Which protein is the target, and how does the starting antibody sit on it? The target is the bacterial large ribosomal subunit protein uL29. The structures and verdicts here are all computed: they give a prediction model's view of the interface, not a laboratory result, and whether any of these designs truly binds is unknown.

Target sequence: MKPADVRALSPEAKEQKLQELYGEWRDLRFQEAVGQMTATTRIREIRKDIARVKTIQTEAQRAVERSA

Starting design, heavy-chain then light-chain variable domain: VH: QVQLVQSGAEVKKPGASVKVSCKASGYTFTSPAFNWVRQAPGQGLEWMGWINAKSGETNYAQKVQGRVTMTADTSTSTAYMDLRSLRSDDTAVYYCARLGPPSSDYDEDDLQVWGQGTTVTVSS VL: DIVMTQTPLSLSVTPGQPASISCKSSQSVVDIFGFTYLYWYLQKPGQPPQLLIYEASKRASGVPDRFSGSGSGTDFTLKISRVEAEDVGIYYCMQVYQSPLTFGQGTKVEIK

Structure prediction before any mutation:
């Protein structure tokens, strides 16, 4: 997921995207542990996407604080 | 309605091998892995490993690494666990299980299903 | 390997009274996002194990609300608010945080 695509999301849509990523993370971790799928690449991608969304949320919060 | 039916009880001497089968009925492609867990008499549960019947990938517990081979036959929906060089402490009930995510987002077929168990007795 | 330690190993309970079972892991079974990979199973006499609690505190479908799970990090507790005759069996905690999957020693619950 590209940074620009994340920045285009509303604050509510960013939070919803995070919840979707957390749900997928949890499910893939369980499935990999019990052998249902090999998910090493997707797990790594989700971790990066979560970090990207959280960083952009922090940038947006700081921008609001400066304009106050 | 997924069910797991295992092969019957086995009596073996030390040094022999045993092959336990686990046939799945009510087939689902969403849960291709079979986990094997054993329970010695009066003891707790011990995970032995899993096989993914779709990919053929396996993961074995270190304690049985080198003595166990897990296989699957997709045409008969049957998983197998072959334990070699048997010792008396391999005496146990052997379970196969299909472990699905216990999330509320899945129907009952994605929940956990265990076979009835296969008693393997290793004695002189 | 993550060692799972249960206490007590045996519990004799008067019907209608509460029961509490502790499970301690040798290392954290909580990931970097706060998800807990701790499960509770009940093995009734003559039966294979059945799932009671997943993610430390969430009841599996069909599990009565007298069963509750709690804890975090390395310390977990299963509570039965009012023990019934059908609750007899051996209770196991299990971690799926990392391979190999490991179980506690089991806690046998009996009615006295």
């Amino acid at each position: 997921m590209k940074p620009a695509d994340v920045r285009a999301l509303s604050p509510e849509a960013k939070e919803q995207k995070l919840q979707e990523l957390y749900g997928e993370w949890r499910d893939l971790r369980f499935q990999e542990a019990v052998g249902q799928m090999t998910a090493t690449t997707r797990i790594r991608e989700i971790r990066k996407d979560i970090a990207r969304v959280k960083t952009i949320q922090t940038e947006a919060q700081r921008a609001v604080e400066r304009s106050a | 309605q997924v069910q797991l039916v295992q092969s019957g009880a086995e009596v073996k001497k030390p040094g022999a091998s045993v092959k336990v089968s686990c046939k799945a009925s009510g087939y689902t492609f969403t849960s291709p892995a079979f986990n094997w867990v054993r329970q010695a008499p009066g003891q707790g549960l011990e995970w032995m490993g899993w096989i993914n019947a779709k990919s053929g990938e396996t993961n074995y517990a270190q304690k049985v690494q080198g003595r166990v081979t897990m296989t699957a036959d997709t045409s008969t929906s049957t998983a197998y666990m072959d334990l070699r060089s048997l010792r008396s402490d391999d005496t146990a009930v052997y379970y196969c299980a299909r472990l699905g995510p216990p999330s509320s987002d899945y129907d009952e077929d994605d929940l956990q299903v265990w076979g009835q168990g296969t008693t393997v007795t290793v004695s002189s | 390997d993550i060692v799972m330690t249960q206490t007590p190993l045996s519990l004799s309970v008067t019907p209608g009274q509460p029961a509490s079972i502790s499970c301690k892991s040798s290392q954290s079974v909580v990931d970097i996002f706060g998800f807990t990979y701790l499960y509770w199973y009940l093995q009734k006499p003559g039966q294979p194990p059945q799932l009671l609690i997943y993610e430390a505190s969430k009841r599996a479908s069909g599990v009565p609300d007298r069963f509750s799970g709690s804890g975090s990090g390395t310390d977990f507790t299963l509570k039965i608010s009012r023990v019934e005759a059908e609750d007899v069996g051996i209770y196991y905690c299990m971690q799926v945080y990392q391979s190999p999957l490991t179980f506690g020693q089991g806690t046998k619950v009996e009615i006295k």

Residues are numbered sequentially along each chain, not by an antibody scheme. In the starting model, the heavy-chain covers the end of a target helix and the loop after it. Its A33, N35, W50 and N52 meet A33 to Q36 of the target, E57 reaches target T38, and L99, P101 and P102 lie against target F30, Q31 and V34. The light-chain takes the helix itself. Its F33, F35, Y37 and Y39 form an aromatic patch over target Y22, W25, R26, R29 and F30, while D31 and E55 make salt bridges with target R29 and R26. Light-chain I32 rests on target R47, in a neighboring helix.

Each round tries one or more mutations on the incumbent, the best design so far. Mutations are carried forward only when the new design is predicted to bind better.

What happens when heavy-chain L99F, in CDR-H3, is joined with light-chain V96A, in CDR-L3?

Prediction: the double mutant is predicted to bind worse, so the incumbent stays. Heavy-chain L99 packs against target V34 and makes a backbone H-bond to Q36. F99 touches both F30 and V34, but that H-bond is gone. Light-chain A96 still meets F30, with a smaller side chain. The lost H-bond may matter, though the pair cannot be untangled here.

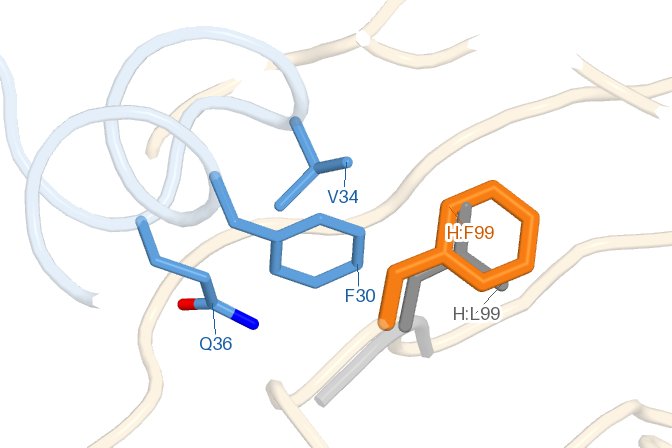
Heavy-chain L99F beside target F30, V34 and Q36, with the old side chain gray, the new one orange and the target blue. Dashes in these pictures mark polar contacts in a single prediction; a bond that most other predictions lack is treated as absent in the text.

What does light-chain I32E do, placing an acid in CDR-L1?

Prediction: this design is predicted to bind better and becomes the incumbent. I32 only packs against target R47, whereas E32 forms a salt bridge with it. Light-chain Y37 also gains an H-bond to target W25, while E55 loses some packing on R26. The likely reason is charge: an acid suits an arginine better than a greasy side chain does.

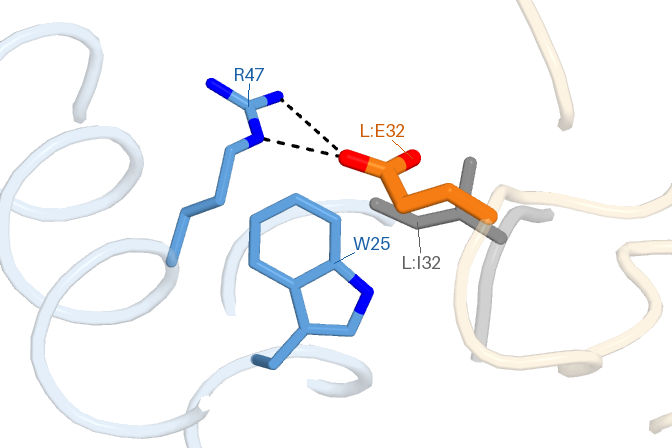
Light-chain I32E, shown with target W25 and R47.

Does the hydroxyl of light-chain Y97, in CDR-L3, matter? Y97F removes it.

Prediction: Y97F is predicted to bind about as well as the incumbent, which is kept. Before and after, residue 97 makes an H-bond to target R29 through its backbone. Since the side chain does not make that bond, losing the hydroxyl plausibly costs little.

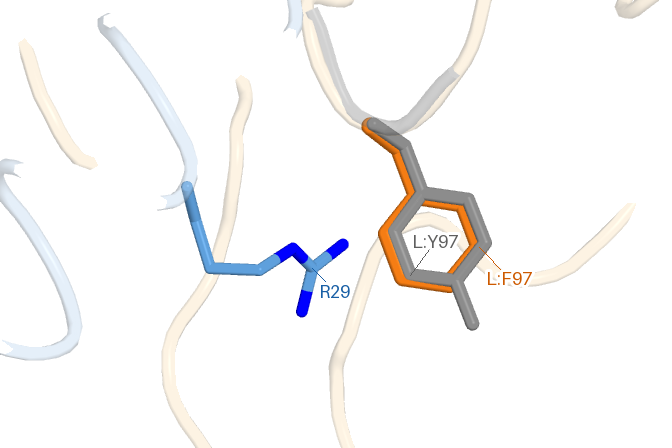
Light-chain Y97F, shown with target R29.

How does the interface respond to heavy-chain L99S plus light-chain F35L, two changes to hydrophobic positions?

Prediction: the pair is predicted to bind much worse, and neither mutation is kept. Heavy-chain L99 packs on target F30 and V34; S99 gives that up for an H-bond to Q36. Light-chain F35 covers Y22, W25 and R26, while L35 no longer reaches R26. Heavy-chain D109 also ends up near target D27, an unfavorable pairing of like charges. Lost hydrophobic surface is a reasonable inference, but the two mutations cannot be ranked.

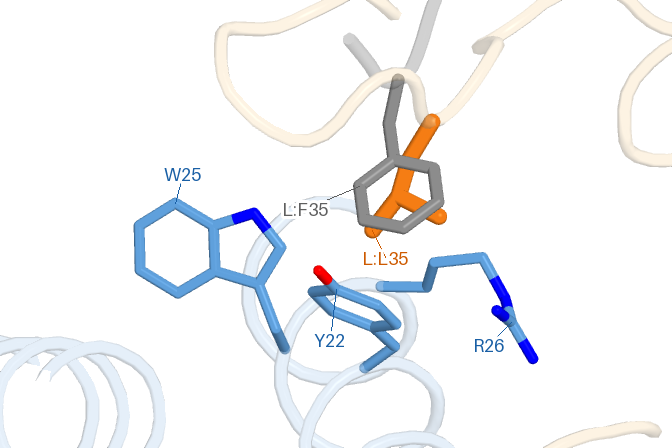
Light-chain F35L, shown with target Y22, W25 and R26.

What if heavy-chain S31M, in CDR-H1, is combined with light-chain F33V, in CDR-L1?

Prediction: this combination is predicted to bind worse, leaving the incumbent in place. Heavy-chain M31 packs on target Q36, which S31 hardly reaches. Light-chain F33 spans Y22, W25, R47 and I50, but V33 keeps only the first two. The smaller side chain probably cannot cover both helices, although M31 may contribute to the result as well.

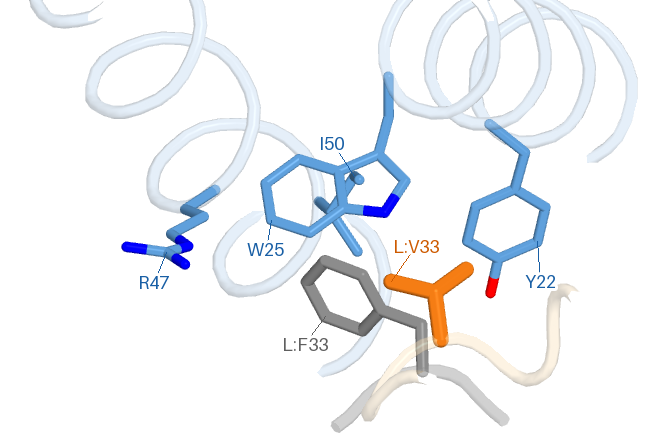
Light-chain F33V, shown with target Y22, W25, R47 and I50.

And heavy-chain S31G, which strips that CDR-H1 position of its side chain?

Prediction: S31G is predicted to bind about as well as the incumbent, so nothing changes. Residue 31 makes only marginal contact with target Q36 in either form, which fits the flat result. The H-bond between light-chain Y37 and target W25 disappears in this model, with no evident predicted penalty.

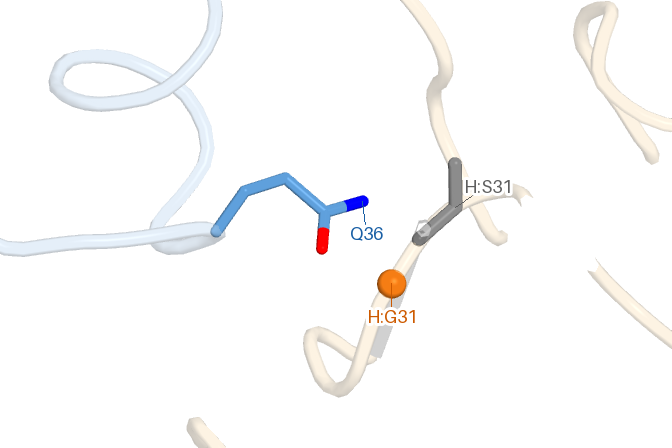
Heavy-chain S31G, shown with target Q36.

Can CDR-H1 accept a charge at heavy-chain A33, through A33D?

Prediction: against this incumbent, A33D is predicted to bind worse and is set aside. A33 packs on target G35 and Q36 and makes a backbone H-bond to Q36. D33 keeps the packing but loses the H-bond, and its own acid group finds no partner in exchange. An unpaired charge at the interface is a plausible cost. Heavy-chain L99 and P101 also lose contacts, with F30 and Q31 respectively.

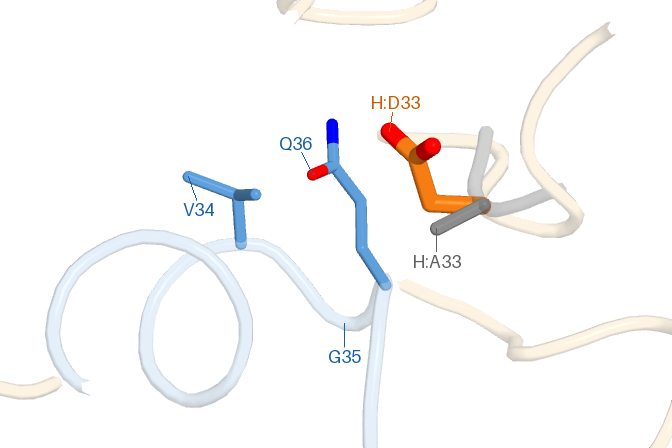
Heavy-chain A33D, shown with target V34, G35 and Q36.

What follows from heavy-chain T30S with heavy-chain N52S, one in CDR-H1 and the other in CDR-H2?

Prediction: the double mutant is predicted to bind worse, and the incumbent remains. The N52 side chain H-bonds to the backbone of target G35 and Q36; S52 makes only slight contact with G35. T30 has little contact to lose. The shorter serine may fail to reach the loop, but the mutations arrive together, and heavy-chain A33 loses its backbone H-bond to Q36 too.

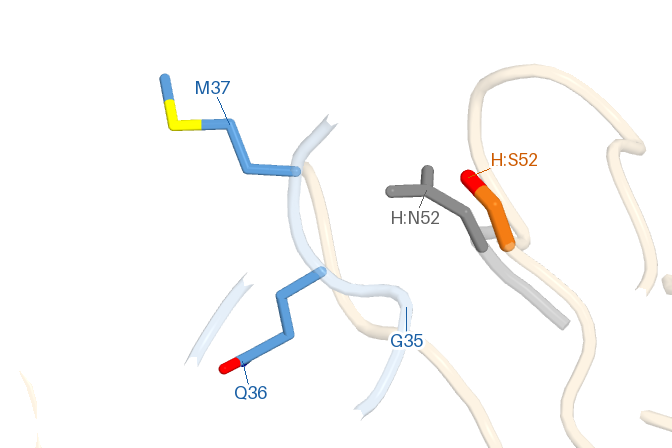
Heavy-chain N52S, shown with target G35, Q36 and M37.

What does light-chain D31L do, swapping an acid in CDR-L1 for a hydrophobic residue?

Prediction: D31L is predicted to bind worse and is not carried forward. D31 has an H-bond to target W25 and a salt bridge with R29; L31 merely packs on both. Leucine cannot answer the arginine's charge, which probably explains the loss. The neighboring salt bridge from light-chain E32 to target R47 also breaks, even as Y37 gains contacts with R26 and F30.

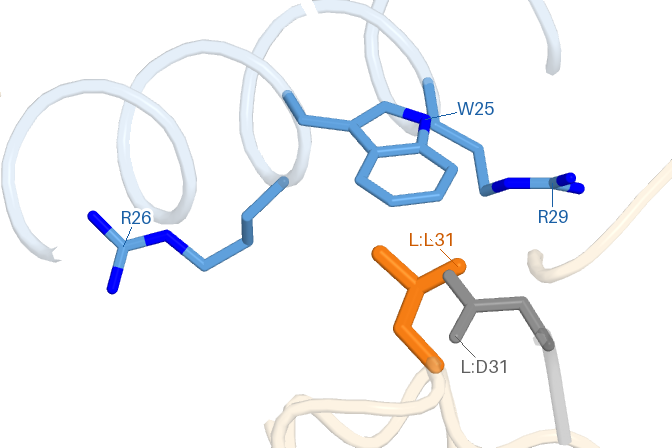
Light-chain D31L, shown with target W25, R26 and R29.

Is there room for a large aromatic at light-chain L101, in CDR-L3, as L101W?

Prediction: L101W is predicted to bind worse, so the incumbent holds. L101 packs on target A33. W101 gains an H-bond to the backbone of A33 and packs on V34, yet heavy-chain W50 loses its own H-bond to the A33 backbone. The added bulk may be disturbing its surroundings, since the new contacts alone would suggest a gain.

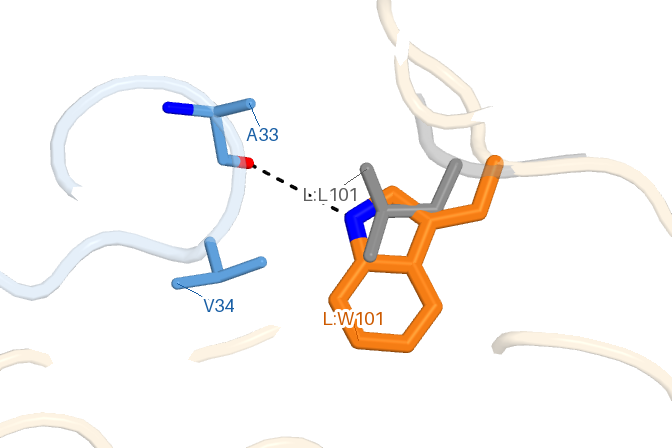
Light-chain L101W, shown with target A33 and V34.

What do heavy-chain G100V and heavy-chain D107N do together in CDR-H3?

Prediction: the pair is predicted to bind better, and both mutations enter the incumbent. The contacts barely explain it. V100 lies at the margin of target F30 and Q36, where G100 just reaches F30, and residue 107 has no steady target contact in either form. Which mutation helps, or whether both do, stays open.

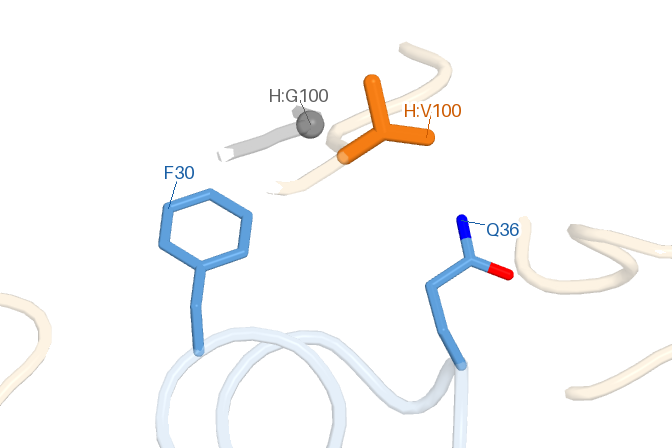
Heavy-chain G100V, shown with target F30 and Q36.

Does light-chain Y97F behave differently on this new incumbent?

Prediction: it is again predicted to bind about as well, and the incumbent is unchanged. The backbone H-bond to target R29 survives once more, consistent with a hydroxyl that does little here.

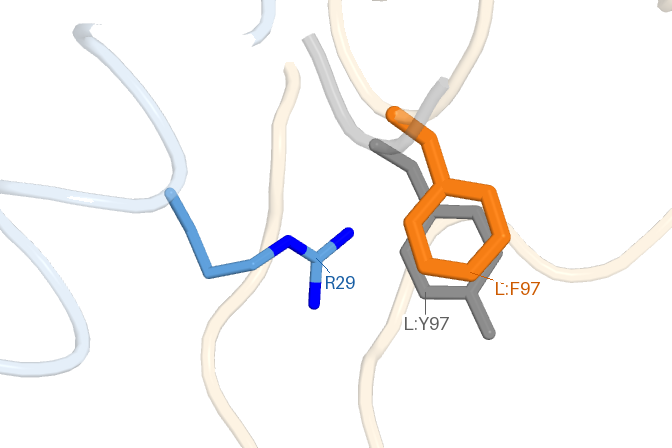
Light-chain Y97F on the updated incumbent, shown with target R29.

How does the incumbent take heavy-chain W50F, in CDR-H2, together with light-chain L101I?

Prediction: the double mutant is predicted to bind about equally well, so it does not displace the incumbent. W50 H-bonds to the backbone of target A33 and packs on V34, G35 and T38. F50 keeps only the packing on V34 and G35. Light-chain I101 packs on V34, which may offset part of that loss. The W50 H-bond therefore does not look decisive, and its absence alone is a weak explanation for the L101W result.

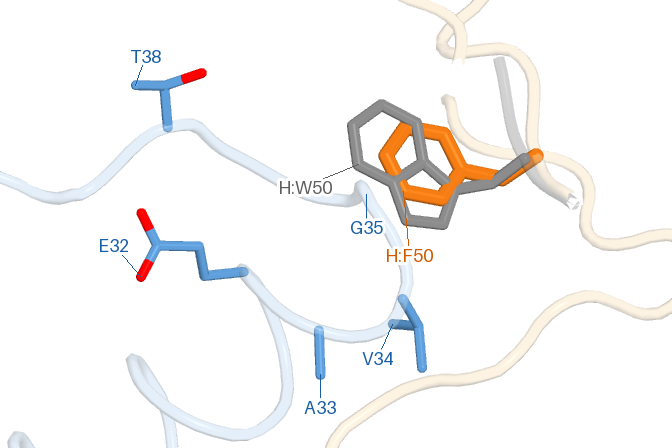
Heavy-chain W50F, shown with target E32, A33, V34, G35 and T38.

What does heavy-chain L99F do by itself?

Prediction: alone, L99F is predicted to bind worse and is dropped. Here F99 retains everything L99 has: packing on target F30 and V34, and the backbone H-bond to Q36. The listed contacts thus do not account for the drop. Phenylalanine's larger ring may simply fit less well.

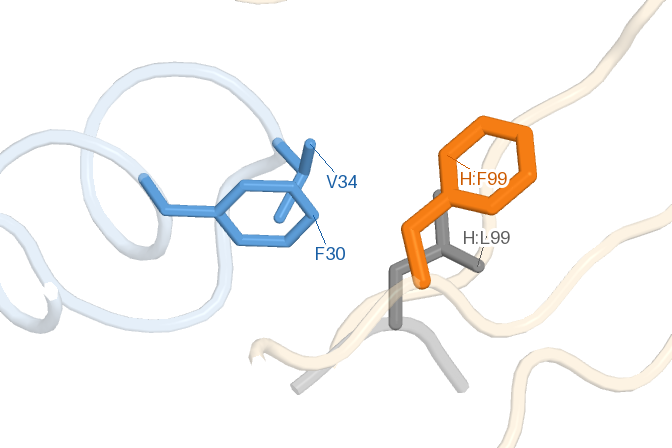
Heavy-chain L99F as a single mutation, shown with target F30 and V34.

What about heavy-chain A33D on an incumbent that now carries V100 and N107?

Prediction: this time A33D is predicted to bind better and becomes part of the incumbent. D33 still packs on target G35 and Q36, and now its side chain H-bonds to Q36, replacing the backbone bond A33 makes. Having a polar partner for the acid is the likely difference from the earlier attempt. Heavy-chain V100 also packs on Q36, P102 and S104 gain backbone H-bonds to R26 and D27, and light-chain K58 no longer crowds R26 with a like charge.

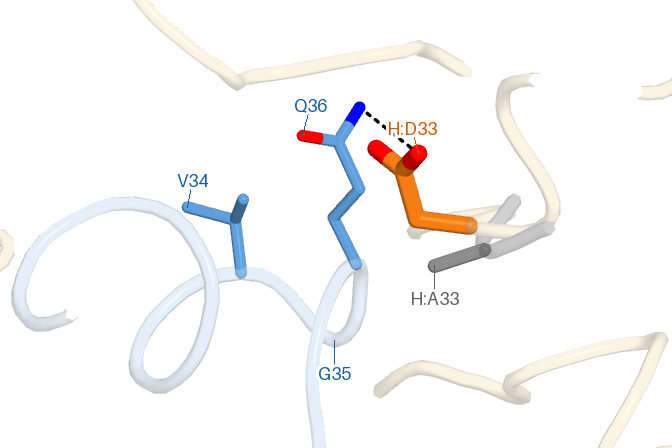
Heavy-chain A33D on the updated incumbent, shown with target V34, G35 and Q36.

Could light-chain Y37, in CDR-L1, be replaced by an acid, as Y37E?

Prediction: Y37E is predicted to bind much worse and is rejected. Y37 packs on target R29 and F30; with E37 the model no longer settles on a dependable placement of the antibody. Glutamate lacks the aromatic surface that covers F30, and a nearby arginine evidently does not make up for it.

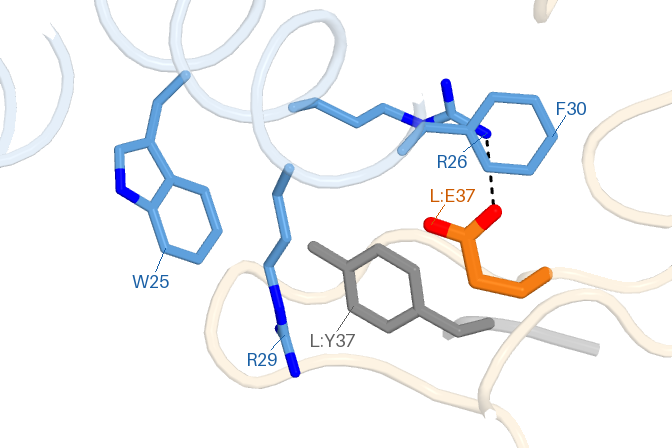
Light-chain Y37E, shown with target W25, R26, R29 and F30.

And heavy-chain L99W, the largest side chain tried at this CDR-H3 position?

Prediction: L99W is predicted to bind much worse, and the incumbent keeps L99. W99 packs on target F30 and V34 and makes a backbone H-bond to Q36, more than L99 does with V34 alone. Around it, however, heavy-chain S31 and S104 lose H-bonds to Q36 and D27, V100 leaves Q36, and light-chain K58 returns to R26. Excess bulk is the plausible culprit.

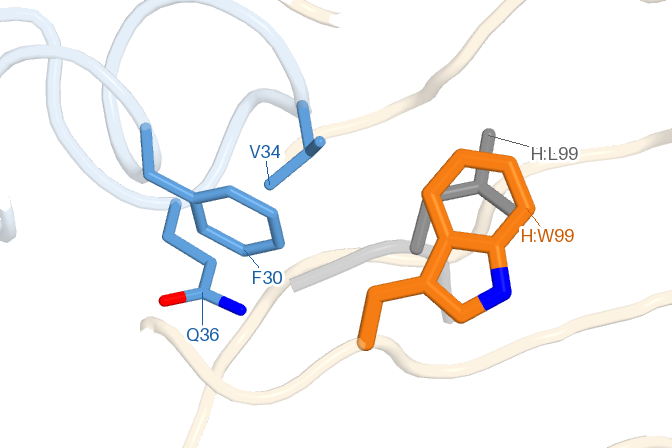
Heavy-chain L99W, shown with target F30, V34 and Q36.

Which design stands at the end? It is the starting antibody with light-chain I32E and heavy-chain G100V + D107N + A33D. It is predicted to bind much better than the start, with moderate confidence in the modelled interface.

Final design, heavy-chain then light-chain variable domain: VH: QVQLVQSGAEVKKPGASVKVSCKASGYTFTSPDFNWVRQAPGQGLEWMGWINAKSGETNYAQKVQGRVTMTADTSTSTAYMDLRSLRSDDTAVYYCARLVPPSSDYNEDDLQVWGQGTTVTVSS VL: DIVMTQTPLSLSVTPGQPASISCKSSQSVVDEFGFTYLYWYLQKPGQPPQLLIYEASKRASGVPDRFSGSGSGTDFTLKISRVEAEDVGIYYCMQVYQSPLTFGQGTKVEIK

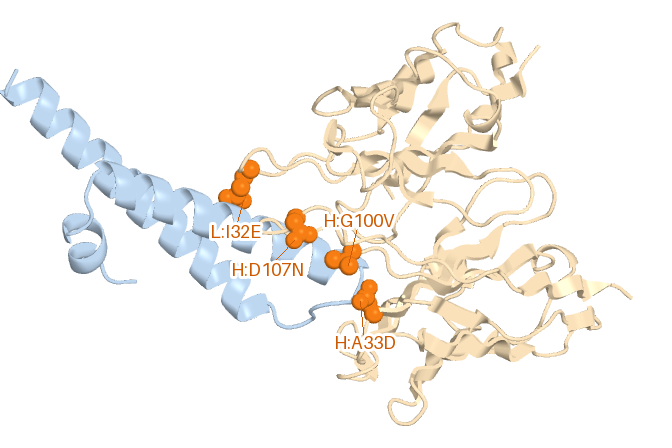
The whole final complex, with the target pale blue, the binder pale orange and the side chains that differ from the start as orange spheres.

What does this target want from a binder?

Prediction: the predictions favor acids facing the helix arginines, with light-chain D31 on R29 and E32 on R47. They also favor aromatic cover over Y22, W25 and F30. Y37 is the clearest case, because an acid there is predicted to be ruinous even beside R29; F33 and F35 look important too, though each was changed alongside another residue. At heavy-chain 99, leucine is preferred: phenylalanine and tryptophan both fare worse alone, and serine does so in a pair.

Around the G35 to Q36 loop, polar groups that reach an H-bond partner are favored. N52 probably serves this way, and D33 helps only once V100 and N107 are present, so a rejected mutation can merit another try when its surroundings change. Light-chain 97 tolerates loss of its hydroxyl, because its backbone makes the contact. What to avoid is extra bulk at heavy-chain 99 or light-chain 101, a buried acid without a partner, and the assumption that more contacts mean better predicted binding.